# Designing a minibinder against acylphosphatase

The target is a bacterial acylphosphatase.

Target sequence: MTEMNCVIVGNVQGVRYRDYVQAAAGELGLVGYVRNNPDGTVQVLAQGEPETLRAFVEYLHEGSVLSSVESVSVDWGTARNVLEDFSVKY

Starting binder sequence: NLEARMSPENRELVREIKREAEEIEKRTLELARRASREKAREIMEFWRAFHRKFKRILRALKRRLAQ

Structure prediction before any mutation:
């Protein structure tokens, strides 16, 4: 199972971005998590099929209605611990 | 900062528009979460199309109000 670790830069905290990401992951059937970093970025770990993960990156770039995404950095890998859901972490 | 360059009245109107948009998004995402996966895909596609247009309009509006 493919895994990607993303860092999202922009106006992405305090704008319901994590809720948006969780809903998009649910629609796509992906597992993983999303969290705010202390530096103002958002981190996403997602696991699933490569084609589905690529579609998810498009969601990450679009973001929630009030967010403004400047960049999405993606590191690809293989899932070592397959998760069971997609959660918002604090 | 475009919002800092607006009158106080215009800043408040923009905040109200943002609040309403966030509420609509919240309810739309809740609807998608409760739906079957196939129906959720349709709801999310509709929302993505709407919010891309909304972001463009909001940016243009803020630019005009800050002039």
């Amino acid at each position: 199972m493919t895994e990607m670790n993303c860092v999202i830069v922009g106006n992405v905290q305090g704008v319901r971005y994590r809720d948006y990401v969780q809903a998009a992951a649910g629609e796509l059937g992906l597992v993983g998590y999303v969290r705010n970093n202390p530096d103002g970025t958002v981190q996403v770990l997602a696991q699933g099929e490569p084609e589905t993960l690529r579609a998810f990156v498009e969601y990450l770039h679009e973001g929630s209605v009030l967010s403004s995404v400047e960049s999405v950095s993606v590191d690809w890998g293989t899932a070592r611990n397959v998760l069971e859901d997609f959660s918002v972490k604090y | 900062n475009l919002e800092a360059r607006m009158s106080p009245e215009n800043r408040e109107l923009v905040r109200e528009i943002k609040r309403e948009a966030e509420e609509i998004e919240k309810r739309t995402l809740e609807l998608a979460r409760r739906a079957s996966r196939e129906k959720a895909r349709e709801i999310m596609e509709f929302w993505r199309a709407f919010h891309r247009k909304f972001k463009r309009i909001l940016r243009a509006l803020k630019r005009r109000l800050a002039q």

Nothing here is measured: every structure and every effect on binding is a computed prediction.

## Step 1: K26R

What's the verdict on K26R, in the binder's first helix?

Result: Neutral. Predicted binding is about the same as for the starting design. K26 rests against the target's R16, putting two positive charges close together. Arginine keeps both the contact and the charge, while the binder's R48 loses a salt bridge to target E62. The starting design remains the reference, the best design so far, on which each replacement is made and judged.

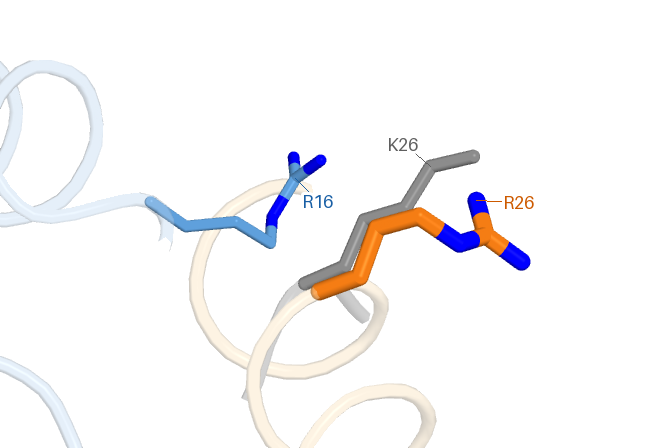
K26R beside target R16, with the old side chain in gray, the new one in orange and the target in blue. Here and below, any dashes link polar atoms that lie close in one sampled model; the text counts only contacts that most of the models share.

## Step 2: E45L

What's the binding outcome of E45L, in the binder's second helix?

Result: A predicted improvement. Neither residue makes lasting contact with the target, but the binder's A40 now touches target E27, and its R41 forms a salt bridge with that same glutamate. The benefit may be indirect: leucine favours helices, and removing a nearby negative charge could free R41 to pair with the target. E45L joins the reference.

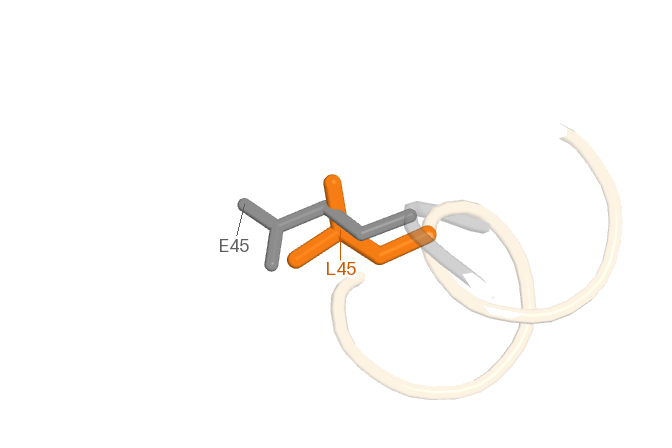
E45L, with no target residue near enough to draw.

## Step 3: K18W

Does K18W, in the first helix, weaken the interaction between the binder and the target?

Result: Yes, it greatly weakens the predicted interaction. K18 lies against target L66, and with tryptophan there the binder cannot be placed reliably. A rigid double ring may not fit where a flexible chain does, even beside a hydrophobic partner. K18 stays.

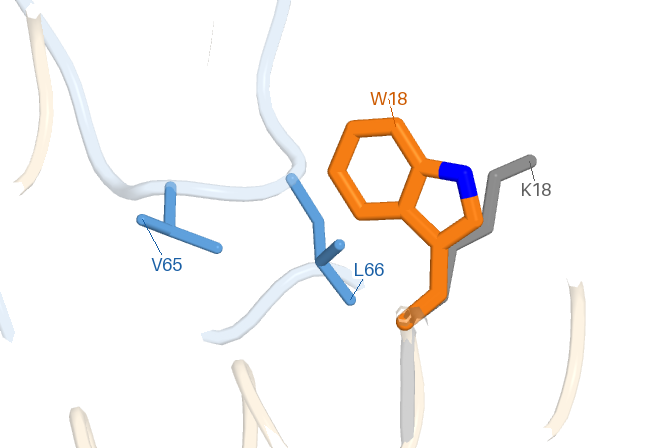
K18W with target V65 and L66.

## Step 4: M44F

What's the verdict on M44F, in the second helix?

Result: Unfavourable, with weaker predicted binding. M44 nestles among target A23, A24, E27 and Y59, whereas the phenylalanine variant has no dependable bound structure. Both side chains are hydrophobic, so shape probably matters: methionine can bend to follow these helical surfaces. The reference keeps M44.

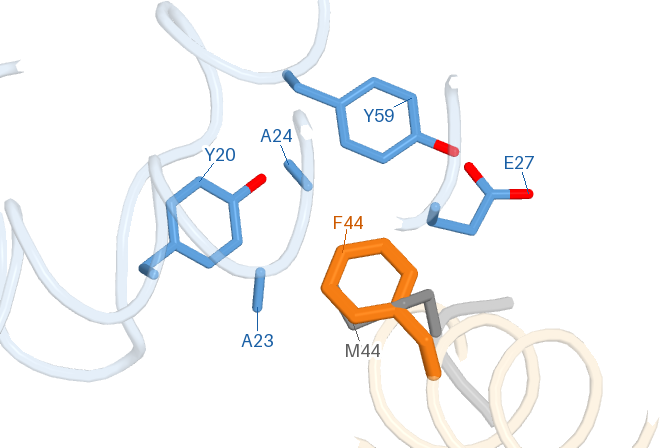
M44F among target Y20, A23, A24, E27 and Y59.

## Step 5: E25M

What's the binding outcome of E25M, in the first helix?

Result: A large predicted reduction. E25 sits against the target's loop residues S64 and V65 and hydrogen-bonds to the V65 backbone. Methionine has no carboxylate to accept that bond, which may be why the binder's placement becomes uncertain. E25 is retained.

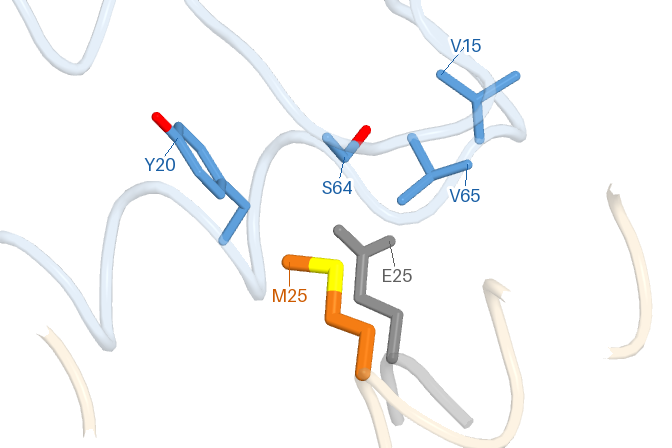
E25M with target V15, Y20, S64 and V65.

## Step 6: A40S

Does A40S, in the second helix, weaken the interaction?

Result: Yes, the modelled interaction weakens. A40 presses against target E27, while serine only grazes it. The binder's R52 gains contact with target E62, evidently without compensating. Serine's polarity and lower helix preference may suit this spot less well, and alanine stays.

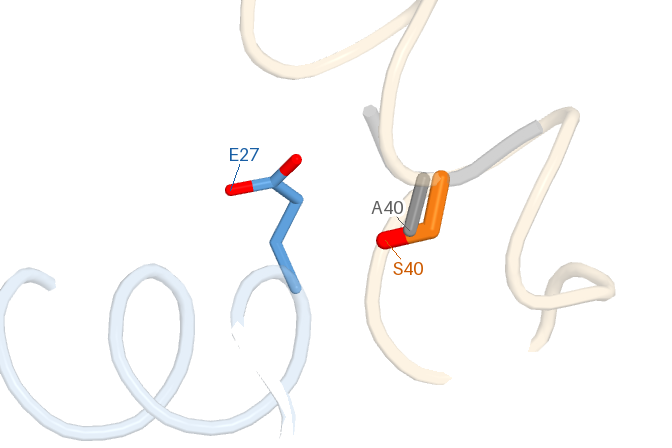
A40S beside target E27.

## Step 7: E22W

What's the verdict on E22W, in the first helix?

Result: Neutral, with predicted binding essentially unchanged. E22 touches target R16 and L66. Tryptophan keeps both and also reaches G14 and V15 in a target loop, so covering more surface does not automatically help. The replacement is not carried forward.

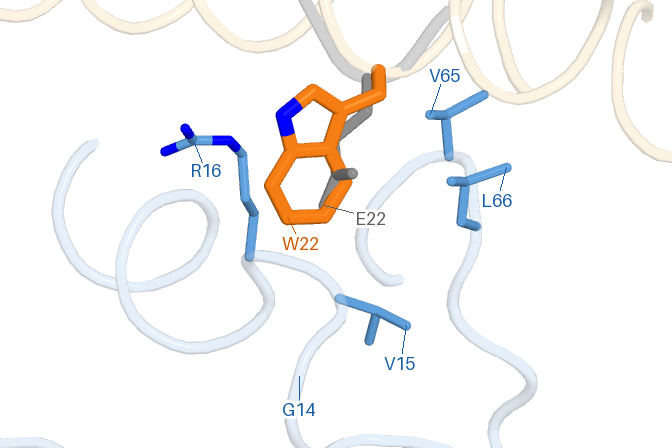
E22W with target G14, V15, R16, V65 and L66.

## Step 8: R37A

What's the binding outcome of R37A, in the second helix?

Result: A reduction in predicted binding. R37 donates a hydrogen bond to the backbone of target L28. Alanine's methyl group cannot do this, and the complex is no longer modelled with confidence, suggesting that arginine helps anchor this end of the helix. R37 stays.

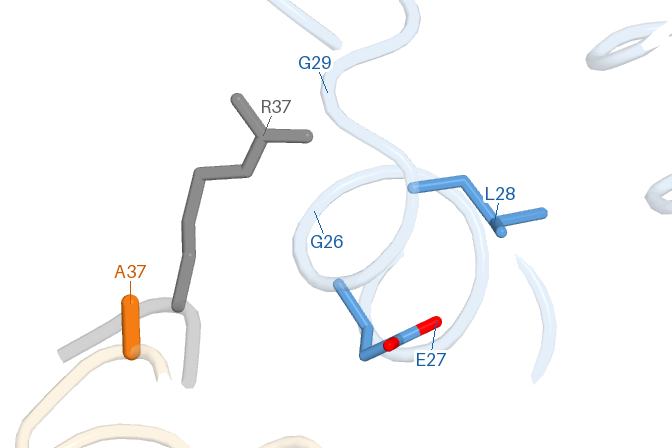
R37A with target G26, E27, L28 and G29.

## Step 9: K26I

Does K26I, in the first helix, weaken the interaction?

Result: No, the predicted interaction is essentially unaffected. Isoleucine leans on target R16 as lysine does. Removing the positive charge brings no clear gain, so repulsion here seems to cost little. The reference is unchanged.

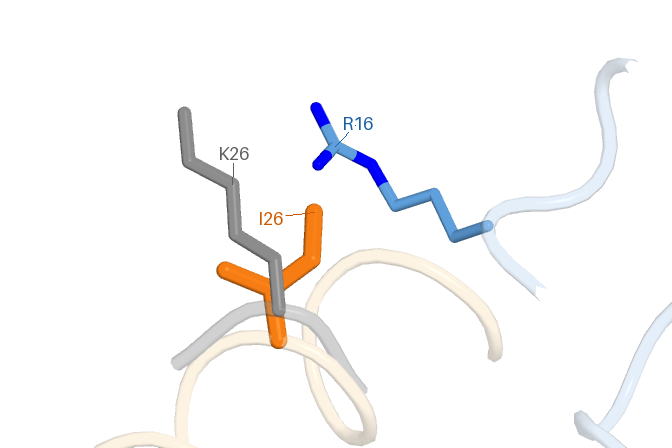
K26I beside target R16.

## Step 10: E25N

What's the verdict on E25N, in the first helix?

Result: Unfavourable, with much weaker predicted binding. Glutamate's hold on target S64 and V65 gives way to an uncertain binding mode. Asparagine can form hydrogen bonds but is shorter and uncharged. Taken with E25M, this suggests that neither polarity nor length alone is enough. E25 remains.

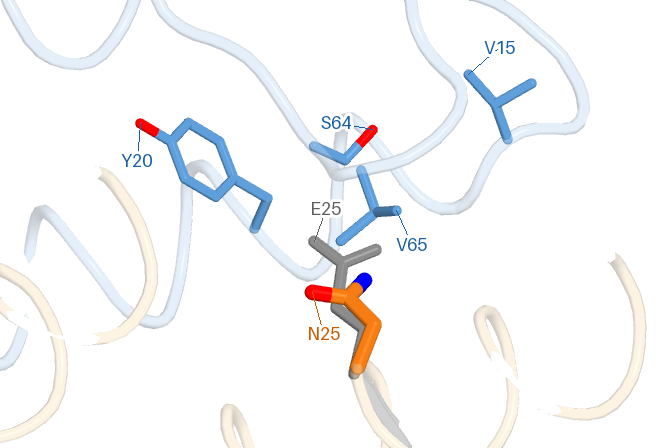
E25N with target V15, Y20, S64 and V65.

## Step 11: R41Y

What's the binding outcome of R41Y, in the second helix?

Result: A steep drop in predicted binding. R41 lies along target E27 and forms a salt bridge with it, while the tyrosine variant yields no trustworthy complex. The lost charge, the bulky ring or both could be responsible. The reference keeps R41.

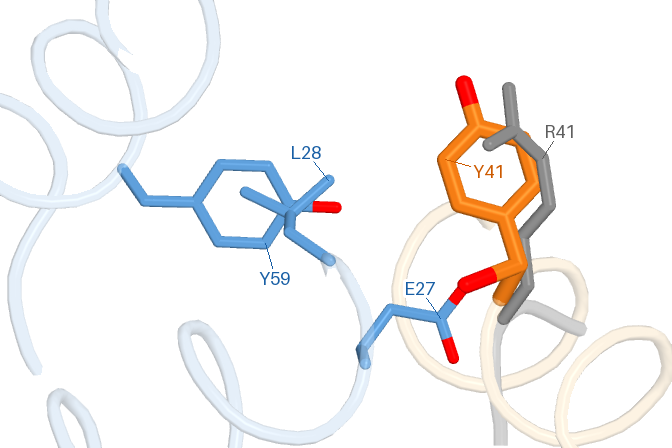
R41Y with target E27, L28 and Y59.

## Step 12: H51M

Does H51M, in the second helix, weaken the interaction?

Result: No, the predicted interaction tightens greatly. H51 touches target E62 and V65 and hydrogen-bonds to the backbone of G63. Methionine gives up that bond and settles against target Y20, G63, S64 and V65, while the binder's M44 also reaches Y20. Nonpolar packing between the target's tyrosine and valine appears to be worth more than the polar contact. H51M enters the reference alongside E45L.

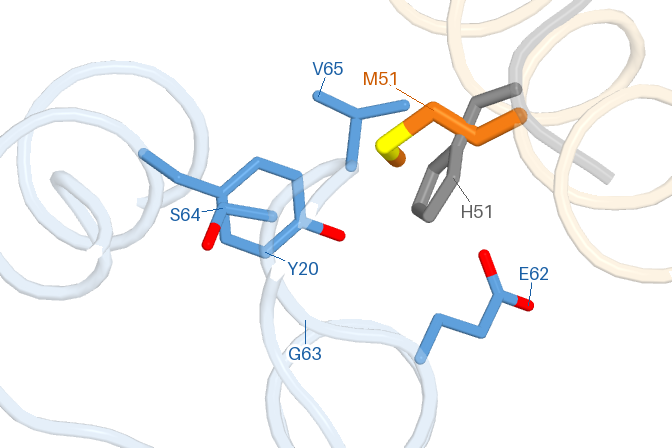
H51M with target Y20, E62, G63, S64 and V65.

## Step 13: E25D

What's the verdict on E25D, in the first helix?

Result: Neutral. Computed binding holds about steady. Aspartate still touches target V65 and, though it loses the backbone hydrogen bond and the S64 contact, gains a salt bridge to target R16. Elsewhere, binder R37 gains a bond to the backbone of target E27, and binder M51 loses touch with target G63.

Of the replacements tried at position 25, only this acidic one is tolerated, so negative charge may matter more than any particular hydrogen bond. With no gain, the reference keeps E25.

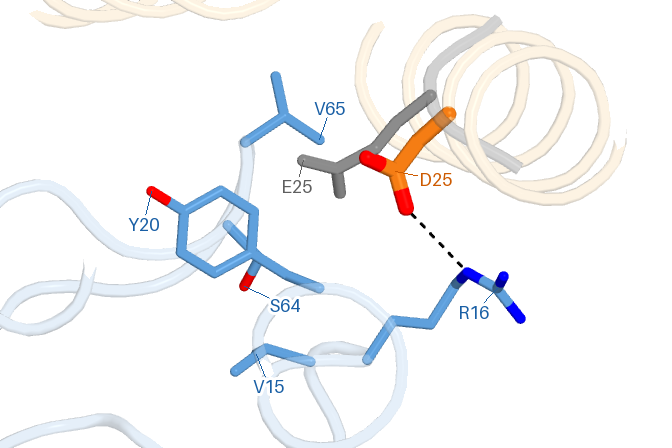
E25D with target V15, R16, Y20, S64 and V65.

## Step 14: M51I

What's the binding outcome of M51I, in the second helix?

Result: An improvement in predicted binding. Isoleucine keeps methionine's contacts with target Y20, S64 and V65, but not G63. Binder E22 gains a salt bridge to target R16, and binder R37 a hydrogen bond to the backbone of target E27. The branched, less flexible side chain may seat the binder better while preserving the nonpolar packing. The reference now carries I51.

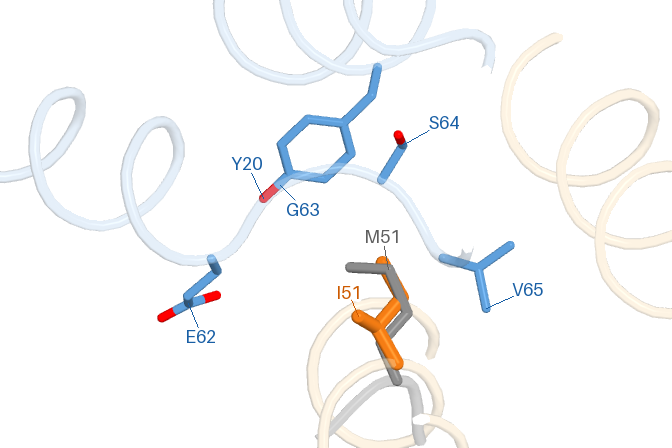
M51I with target Y20, E62, G63, S64 and V65.

## Step 15: K55G

Does K55G, in the second helix, weaken the interaction?

Result: Yes, the interaction is predicted to weaken. K55 hydrogen-bonds to the backbone of target E62, S64 and S67 and rests on V65. Glycine makes no persistent contact, and binder I51 also parts from target Y20. Binder R41 regains its salt bridge to target E27, and binder M44 its contact with target Y59, but these seem too little to replace lysine's grip on the loop. Glycine may also loosen the helix. K55 stays.

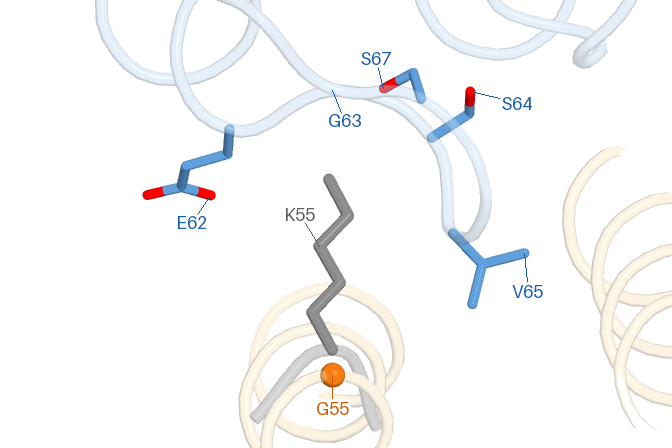
K55G with target E62, G63, S64, V65 and S67.

## Step 16: K26R

What's the verdict on K26R in the first helix, now that the reference carries L45 and I51?

Result: Neutral again, with no meaningful shift in predicted binding. Lysine and arginine both touch target R16 and hold a like charge near it, so the local chemistry hardly changes. The reference keeps K26.

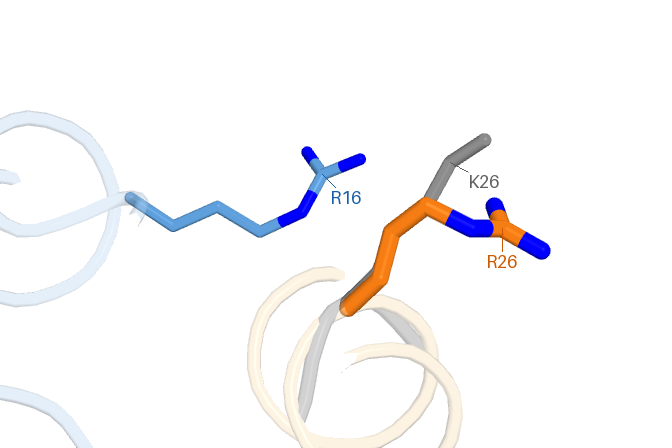
K26R beside target R16.

## What this target wants from a binder

The best design carries E45L and H51I, the latter reached by way of methionine. It is predicted to bind far better than the start, with a confidently modelled interface.

Final binder sequence: NLEARMSPENRELVREIKREAEEIEKRTLELARRASREKAREIMLFWRAFIRKFKRILRALKRRLAQ

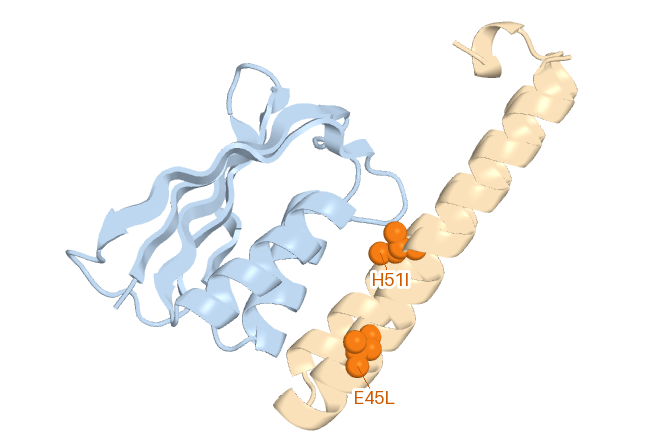
The final complex, with the target in pale blue, the binder in pale orange and side chains that differ from the start as orange spheres.

The predictions favour a binder that surrounds the target's V65 with nonpolar surface and hydrogen-bonds to the backbone of its loop. Binder position 51 does best with a nonpolar side chain that also reaches target Y20, with isoleucine ahead of methionine and both well ahead of histidine. Binder A21, W47 and F54 touch V65 too, though no step tests them. Around this loop, the favoured binder has an acid at position 25 and lysines at 18 and 55.

Along the target helix bearing A23 and E27, the predictions favour a flexible methionine at binder position 44, alanine at 40 and arginines at 37 and 41. Leucine at 45 helps without steady target contact, while positions 22 and 26 accept the replacements tried without benefit.

The predictions argue against aromatic rings at binder positions 18, 41 and 44, uncharged residues at 25, serine at 40, and cutting away the long hydrogen-bond donors at 37 and 55.